The target is a BRCT domain-containing protein from a Gammaproteobacteria bacterium, and the sequence used here may be a single domain of it. The site is a mostly helical surface with loops along its edges, and the binder is a 117-residue nanobody (VHH).

Target sequence: MWEDKIDQLRIAGATYCLTGDFVSGDRDAVDMMLRCLGATTSTSVNRSVDYLVIGTLASHDWLYTSHGRKIEKALHLKREGSPIAVITERTLLKHTRQLTNPV

Starting binder: QVQLAESGGGLVQPGGSLRLSCSASGGTDSIIVMGWYRQAPGKQRELVASIVMGGEVRTNYADSVKGRFTISRDNVEKRVYLEMNNLKPEDTAVYYCNAFSEYGNYWGQGTQVTVSS

This is the structural model for those sequences.
């Protein structure tokens, strides 16, 4: 399991990086959705990234792709004390549904 | 399954205005964001405008349309509008309604907008 346990997800004002393939839409569509909700998106994992989101269709051989390199960098940053959280596409979408479910 | 129906396209002179409408049906409570993309011949589809479908209104616009186009919503009926003013020949494209939902990303069939003198 490559997911941190998160009670609450901050979207507006947070920086997201996406990796892997998404079942809810292509990665560009998820990127646009996040930006519409007030997030900043980054094409790389760095110290400014608050969340790395792993698409549901993650490769079996992730260590040899740019997808795997992003995951390894996030894990490295976590070991150095970064508050970066690694979450799944499913977790992201569950929390975004809460944002669009007001009265 | 979300279904999208666009309307409002047509032929208009430069400097003119058009209003596009898009209605969503089927599974609409799961929609997070709706918006408009466009594709001109020989070019890639590009975002025009998007709007959050619920909660606080948040919008996003392509730089090329800021100040000229306005996206708005009817969140009860899950309908979005694109008011296009001061149209230019480079706005000529097929405009597609888009809905991003928890369960998938959905597209309309497209409506032609032609700006020509």

Numbering runs sequentially along each chain and follows no antibody scheme. All structures and binding effects here are computed predictions of the interface, and none has been measured.

On the target, one helical stretch of the site runs from Asp28 to Leu37 and another from Arg90 to Thr100, flanked by loops that include Ser24 to Asp26 and Asn101 to Val103. The starting binder meets this surface with Ile32 and Val33 of CDR1, Val52 and Arg58 of CDR2, Phe100, Glu102 and Asn105 of CDR3, and framework Leu47. It serves as the first running best.

Versus the running best, F100L is predicted to bind better. In CDR3, the binder's Phe100 spreads across target Ser24, Ala29, Val30, Met33 and Leu93, whereas leucine concentrates on Val30 and Met33. Binder Ile32 gains contact with target Leu93 and Arg97, and binder Glu102 with target Lys94, although binder Val33 loses target Cys36. The smaller hydrophobic side chain may let the neighboring residues settle closer to the target. F100L is carried forward.

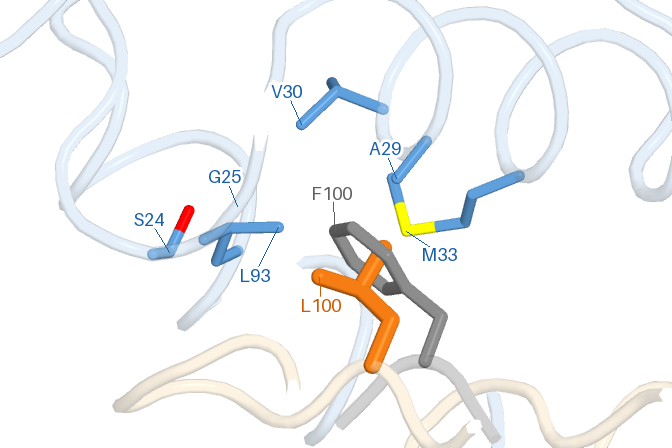
F100L beside target Ser24, Ala29, Val30, Met33 and Leu93, with the old side chain in gray, the new one in orange and target residues in blue. Dashes in these pictures mark polar contacts in a single prediction; a bond that most other predictions lack is treated as absent in the text.

Predicted affinity stays about level with G55F. This CDR2 position forms a backbone-to-backbone hydrogen bond with target Thr100 as either glycine or phenylalanine. The ring adds contact with target Pro102, and binder Arg58 picks up target Cys36. There is evidently room for a large side chain, but the extra contact brings no clear benefit, and the running best is unchanged.

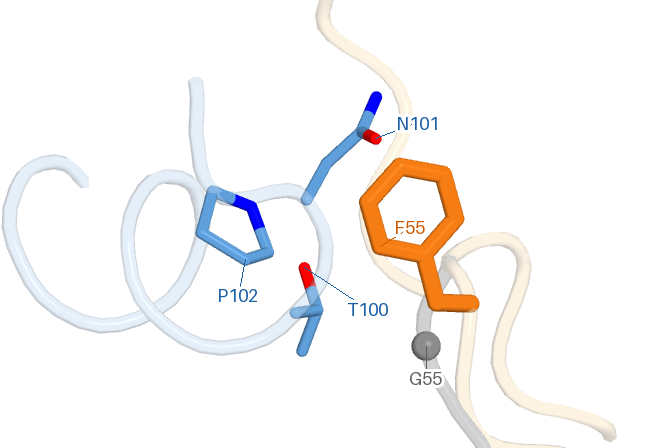
G55F with target Thr100, Asn101 and Pro102.

When introduced into this binder, G54R+S101D severely impairs predicted binding. Beforehand, Gly54 in CDR2 only grazes target Thr100, and Ser101 in CDR3 only grazes target Leu93. The variant cannot be placed reliably on the target, so there are no new contacts to interpret. Either new charge, or the loss of glycine's backbone freedom, could be responsible. Neither substitution is kept.

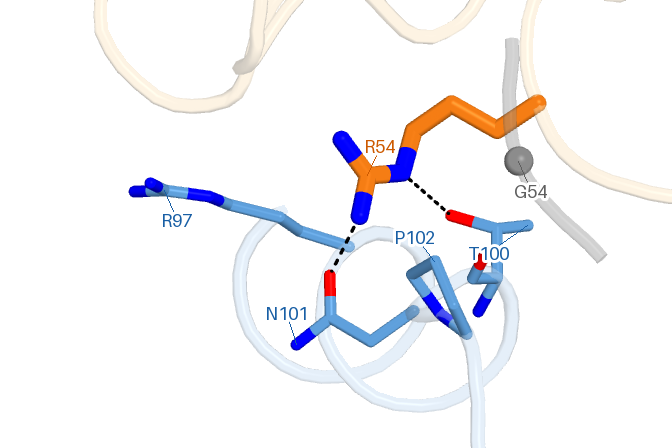
G54R with target Arg97, Thr100, Asn101 and Pro102.

With I32Y, the binder likely ranks far below the running best. Its Ile32, in CDR1, bridges both helical stretches by touching target Met33, Leu93, Thr96 and Arg97. With tyrosine, no dependable binding arrangement emerges. A long, rigid ring with a polar tip probably cannot fit a space suited to a compact aliphatic group, and isoleucine stays.

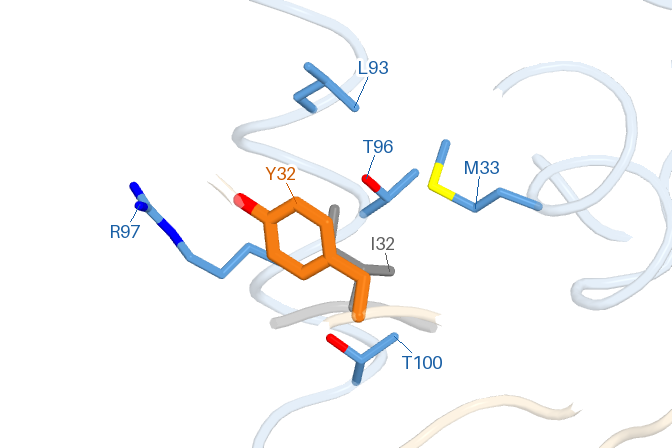
I32Y with target Met33, Leu93, Thr96, Arg97 and Thr100.

The predicted effect of S101R on binding is strongly unfavorable. The binder's Ser101 has only marginal contact with target Leu93, yet replacing it alone leaves the binder's placement uncertain. The contacts do not explain this. Since the earlier variant with aspartate here also fared badly, serine may matter for the shape of CDR3, and it is retained.

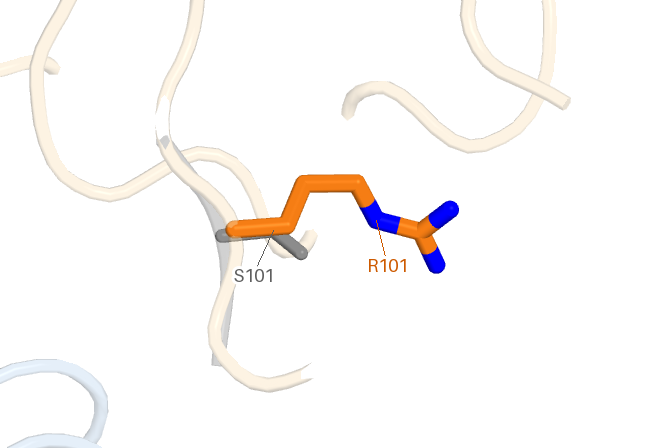
S101R, with no target residue near enough to be drawn.

Compared with the running best, V33R is predicted to bind much worse. The binder's Val33, in CDR1, rests against target Met33, and the arginine variant yields no trustworthy complex. A long, charged side chain is plausibly hard to accommodate against this nonpolar part of the helix. Valine remains.

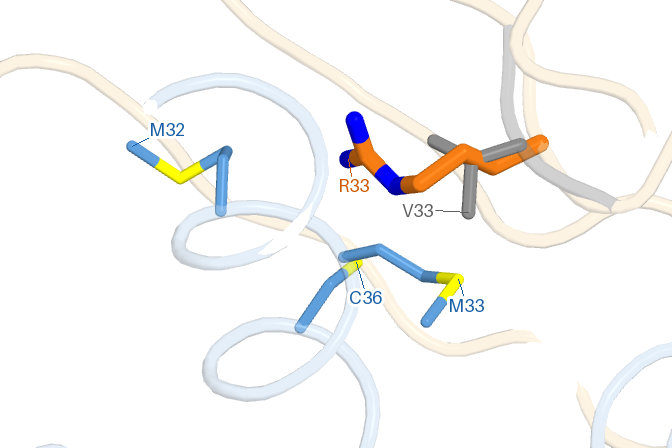
V33R laid onto the earlier design's pose, with target Met32, Met33 and Cys36.

Computed affinity is essentially flat with R58G. The binder's Arg58, in CDR2, lies against target Leu37, while glycine makes only a faint contact with target Cys36. Removing the whole side chain at so little cost suggests that it contributes little in this design. With no clear gain, the running best keeps arginine.

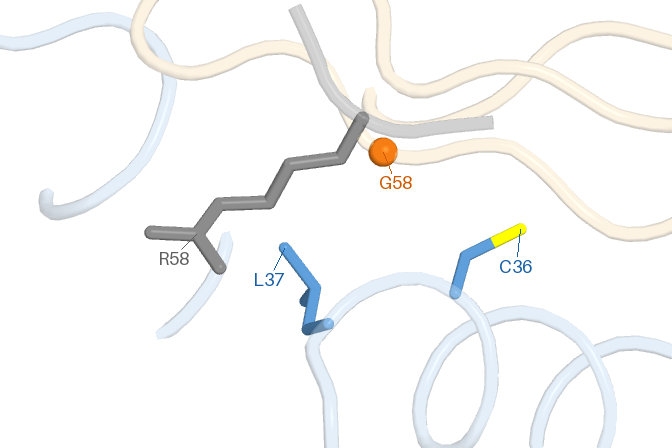
R58G with target Cys36 and Leu37.

Introducing D29S+S50N greatly improves predicted binding. At binder position 29 in CDR1, serine preserves the backbone hydrogen bond to target Asn101 while removing a negative charge. In CDR2, Ser50 scarcely reaches target Met32 and Cys36, but the longer Asn50 hydrogen bonds to the Met32 backbone and sits against Cys36. Binder Leu100 also gains contact with target Ala29. The new hydrogen bond is an attractive explanation, since an amide can satisfy a backbone group amid nonpolar side chains, but neither substitution is tested alone. Both are carried forward.

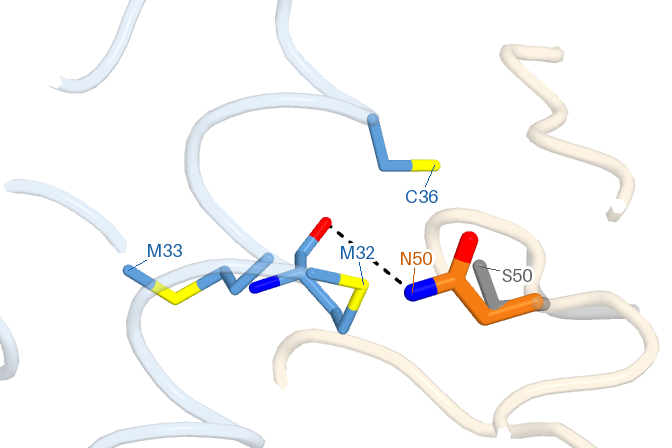
S50N with target Met32, Met33 and Cys36.

With G54S+L100G, the binder is expected to rank far below the running best. In that design, binder Leu100 covers target Ala29, Val30, Met33 and Leu93, and binder Gly54 just brushes target Thr100. The variant has no reliable docked arrangement. Glycine at 100 would uncover the hydrophobic patch and could loosen CDR3, but the loss of Gly54 may also contribute. The pair is dropped.

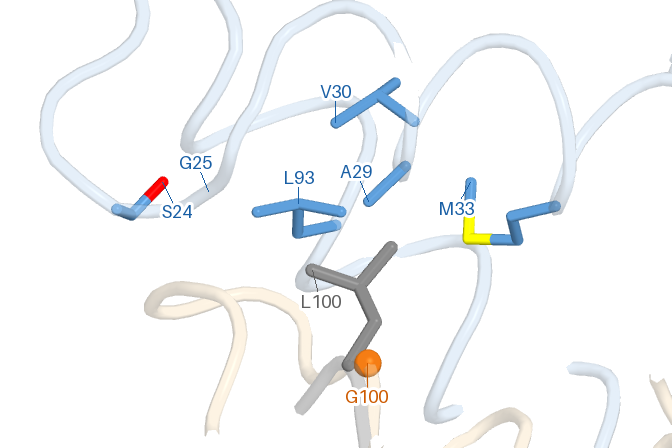
L100G laid onto the earlier design's pose, with target Ser24, Ala29, Val30, Met33 and Leu93.

For S101P+G104R, the computed effect on binding is strongly unfavorable. Both positions lie in CDR3, where Ser101 lightly touches target Leu93 and Gly104 forms a backbone-to-backbone hydrogen bond with target Ser24. Once they are replaced, the binder's position on the target is unresolved. Proline restricts the backbone and arginine removes glycine's flexibility, so either could distort the loop. Neither is adopted.

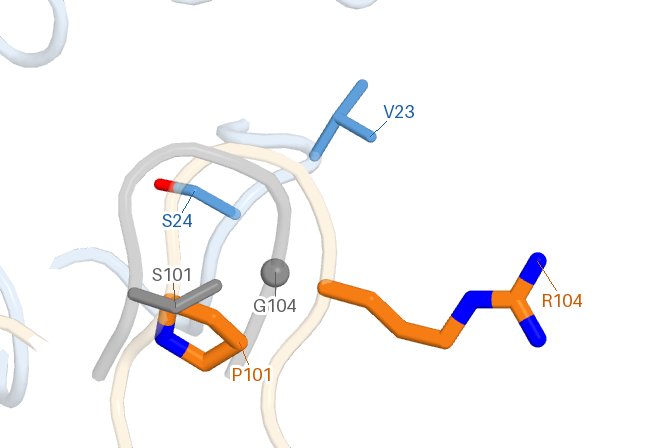
S101P+G104R with target Val23 and Ser24.

Against the running best, V52Y is predicted to bind worse. The binder's Val52, in CDR2, contacts target Leu37 and Thr100. Tyrosine keeps these, reaches target Leu99, and hydrogen bonds to the backbone of Leu99 and Thr100. Meanwhile, binder Leu100 loses target Ala29. The bulky ring may shift the binder enough to outweigh its local gains, a reminder that added contacts need not improve an interface. Val52 stays at this step.

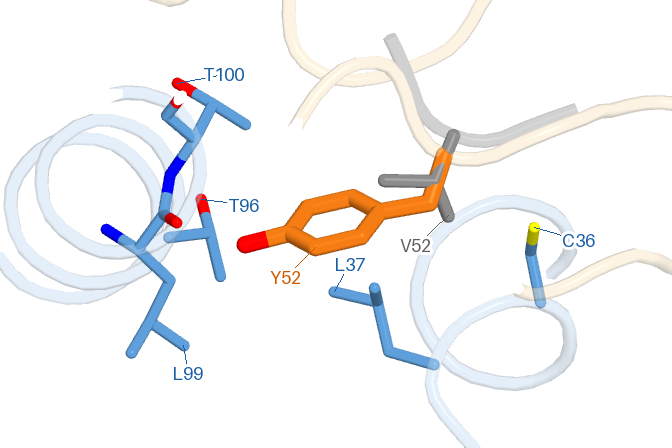
V52Y with target Cys36, Leu37, Thr96, Leu99 and Thr100.

Predicted affinity hardly moves with S30T. At this CDR1 position, serine and threonine both sit at the fringe of target Arg97, and binder Leu100 loses its contact with target Ala29 in the variant. An extra methyl group seems too small to make a useful contact with the arginine. The running best stands.

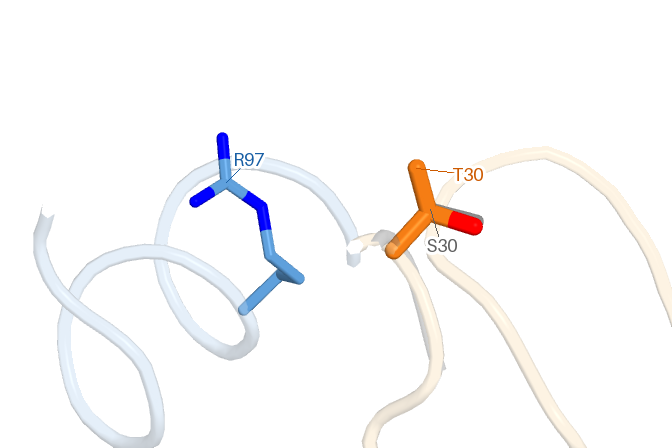
S30T with target Arg97.

In this binder, E102W sharply weakens predicted binding. Binder Glu102, in CDR3, lies against target Lys94 and Arg97 and forms a salt bridge with Arg97. The tryptophan variant docks differently, with the new residue against target Phe22, Val30, Met33, Leu92 and Leu93 and hydrogen bonded to Ser24 and Asp26. These contacts belong to another binding mode, so they do not add to the existing interface. The charge pairing probably helps hold the original orientation, and glutamate is kept.

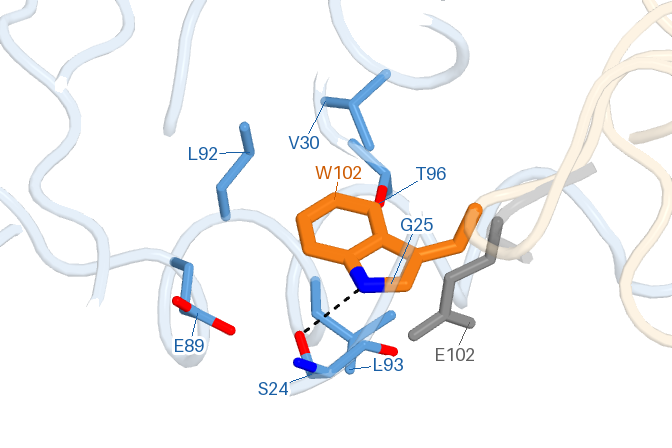
E102W with the old binder laid onto the new pose, showing target Ser24, Gly25, Val30, Glu89, Leu92, Leu93 and Thr96.

With S30F, the binder likely ranks above the running best. Where binder Ser30 hardly reaches target Arg97, phenylalanine lies against it. An aromatic ring can cover arginine's aliphatic stem or interact with its charged end, which would explain why it helps where threonine does not. Binder Glu102 also gains a salt bridge with target Arg90, which may share in the improvement. S30F is carried forward.

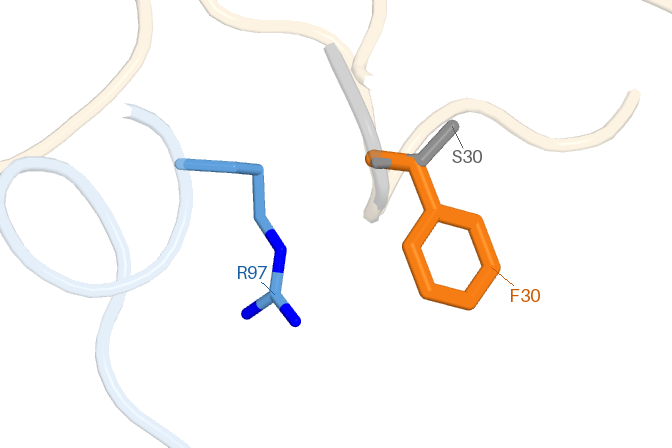
S30F with target Arg97.

The predicted effect of V52A+G55L on binding is favorable. In CDR2, Ala52 gives up valine's firm contact with target Leu37 and Thr100 and only skims Cys36 and Leu37. Binder Leu55 keeps the backbone hydrogen bond to target Thr100 and adds contact with Pro102, while binder Arg58 gains target Cys36. Less bulk at 52 may let the loop settle, consistent with the poorer result for tyrosine. However, G55F made similar contacts without a gain, and neither of these substitutions is isolated, so the credit belongs to the pair. Both are kept.

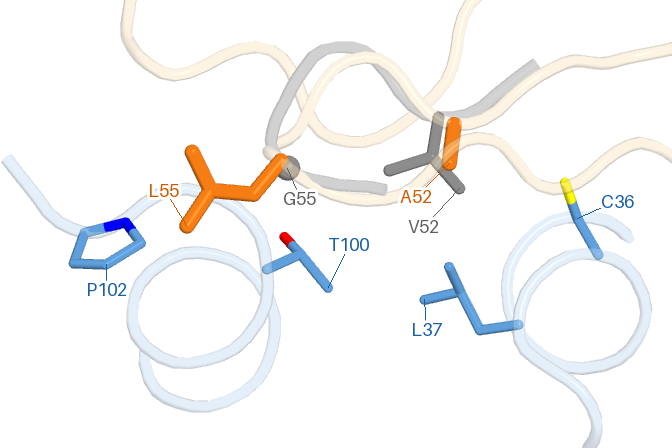
V52A+G55L with target Cys36, Leu37, Thr100 and Pro102.

Versus the running best, R58F is predicted to bind far worse. Arginine and phenylalanine at this CDR2 position both contact target Cys36 and Leu37, and the only contact lost is between binder Val33 and target Cys36. That hardly explains so large a drop. Because glycine was tolerated in an earlier design, a poorly fitting ring seems likelier than a need for positive charge. Arg58 stays.

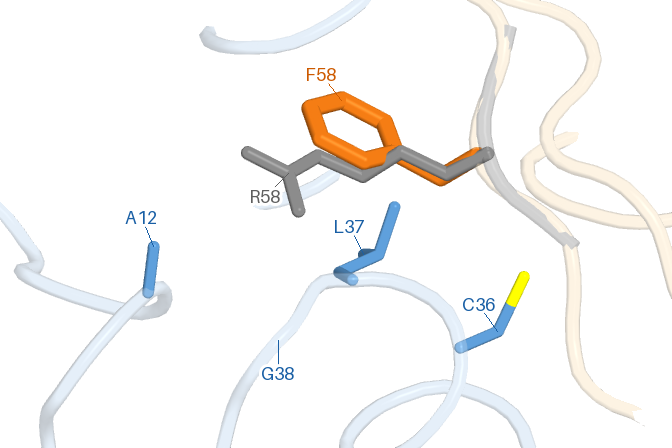
R58F with target Ala12, Cys36, Leu37 and Gly38.

The best design overall carries D29S+S30F+S50N+V52A+G55L+F100L. It is predicted to bind far better than the starting binder, and its interface is modelled with confidence.

Final binder: QVQLAESGGGLVQPGGSLRLSCSASGGTSFIIVMGWYRQAPGKQRELVANIAMGLEVRTNYADSVKGRFTISRDNVEKRVYLEMNNLKPEDTAVYYCNALSEYGNYWGQGTQVTVSS

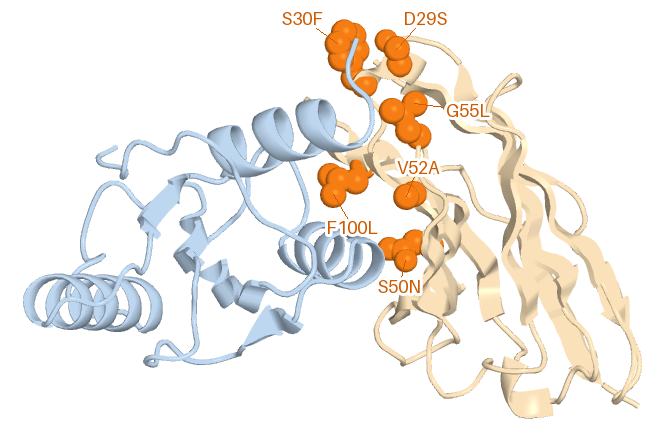
The whole final complex, with the target in pale blue, the binder in pale orange and the side chains that differ from the start as orange spheres.

For this target, the predictions favor compact aliphatic side chains at the center of the interface. Binder Ile32, Val33 and Leu100 gather around target Met33, with leucine preferred to phenylalanine at 100. Around them, the favored design places an aromatic ring at binder position 30 against target Arg97, and glutamate at 102 between target Arg90 and Arg97. Asn50, introduced together with Ser29, supplies a hydrogen bond to the target's Met32 backbone. A small residue at 52 paired with leucine at 55 suits the edge from target Leu37 to Pro102.

The favored design also has backbone hydrogen bonds from binder positions 29, 55 and 105 to target Asn101, Thr100 and Ser24, respectively. Its framework takes part too, with Arg45 forming a salt bridge to target Asp26, Leu47 against Met32 and Asn60 against Cys36, though no variant tests these framework residues.

The predictions argue against large aromatic rings at binder positions 32, 52, 58 and 102, and against arginine at 33 or 101. Ser101 is best left alone despite its slight contact. Keeping Gly54 and Gly104 is also the cautious choice, although they are only ever replaced alongside another substitution.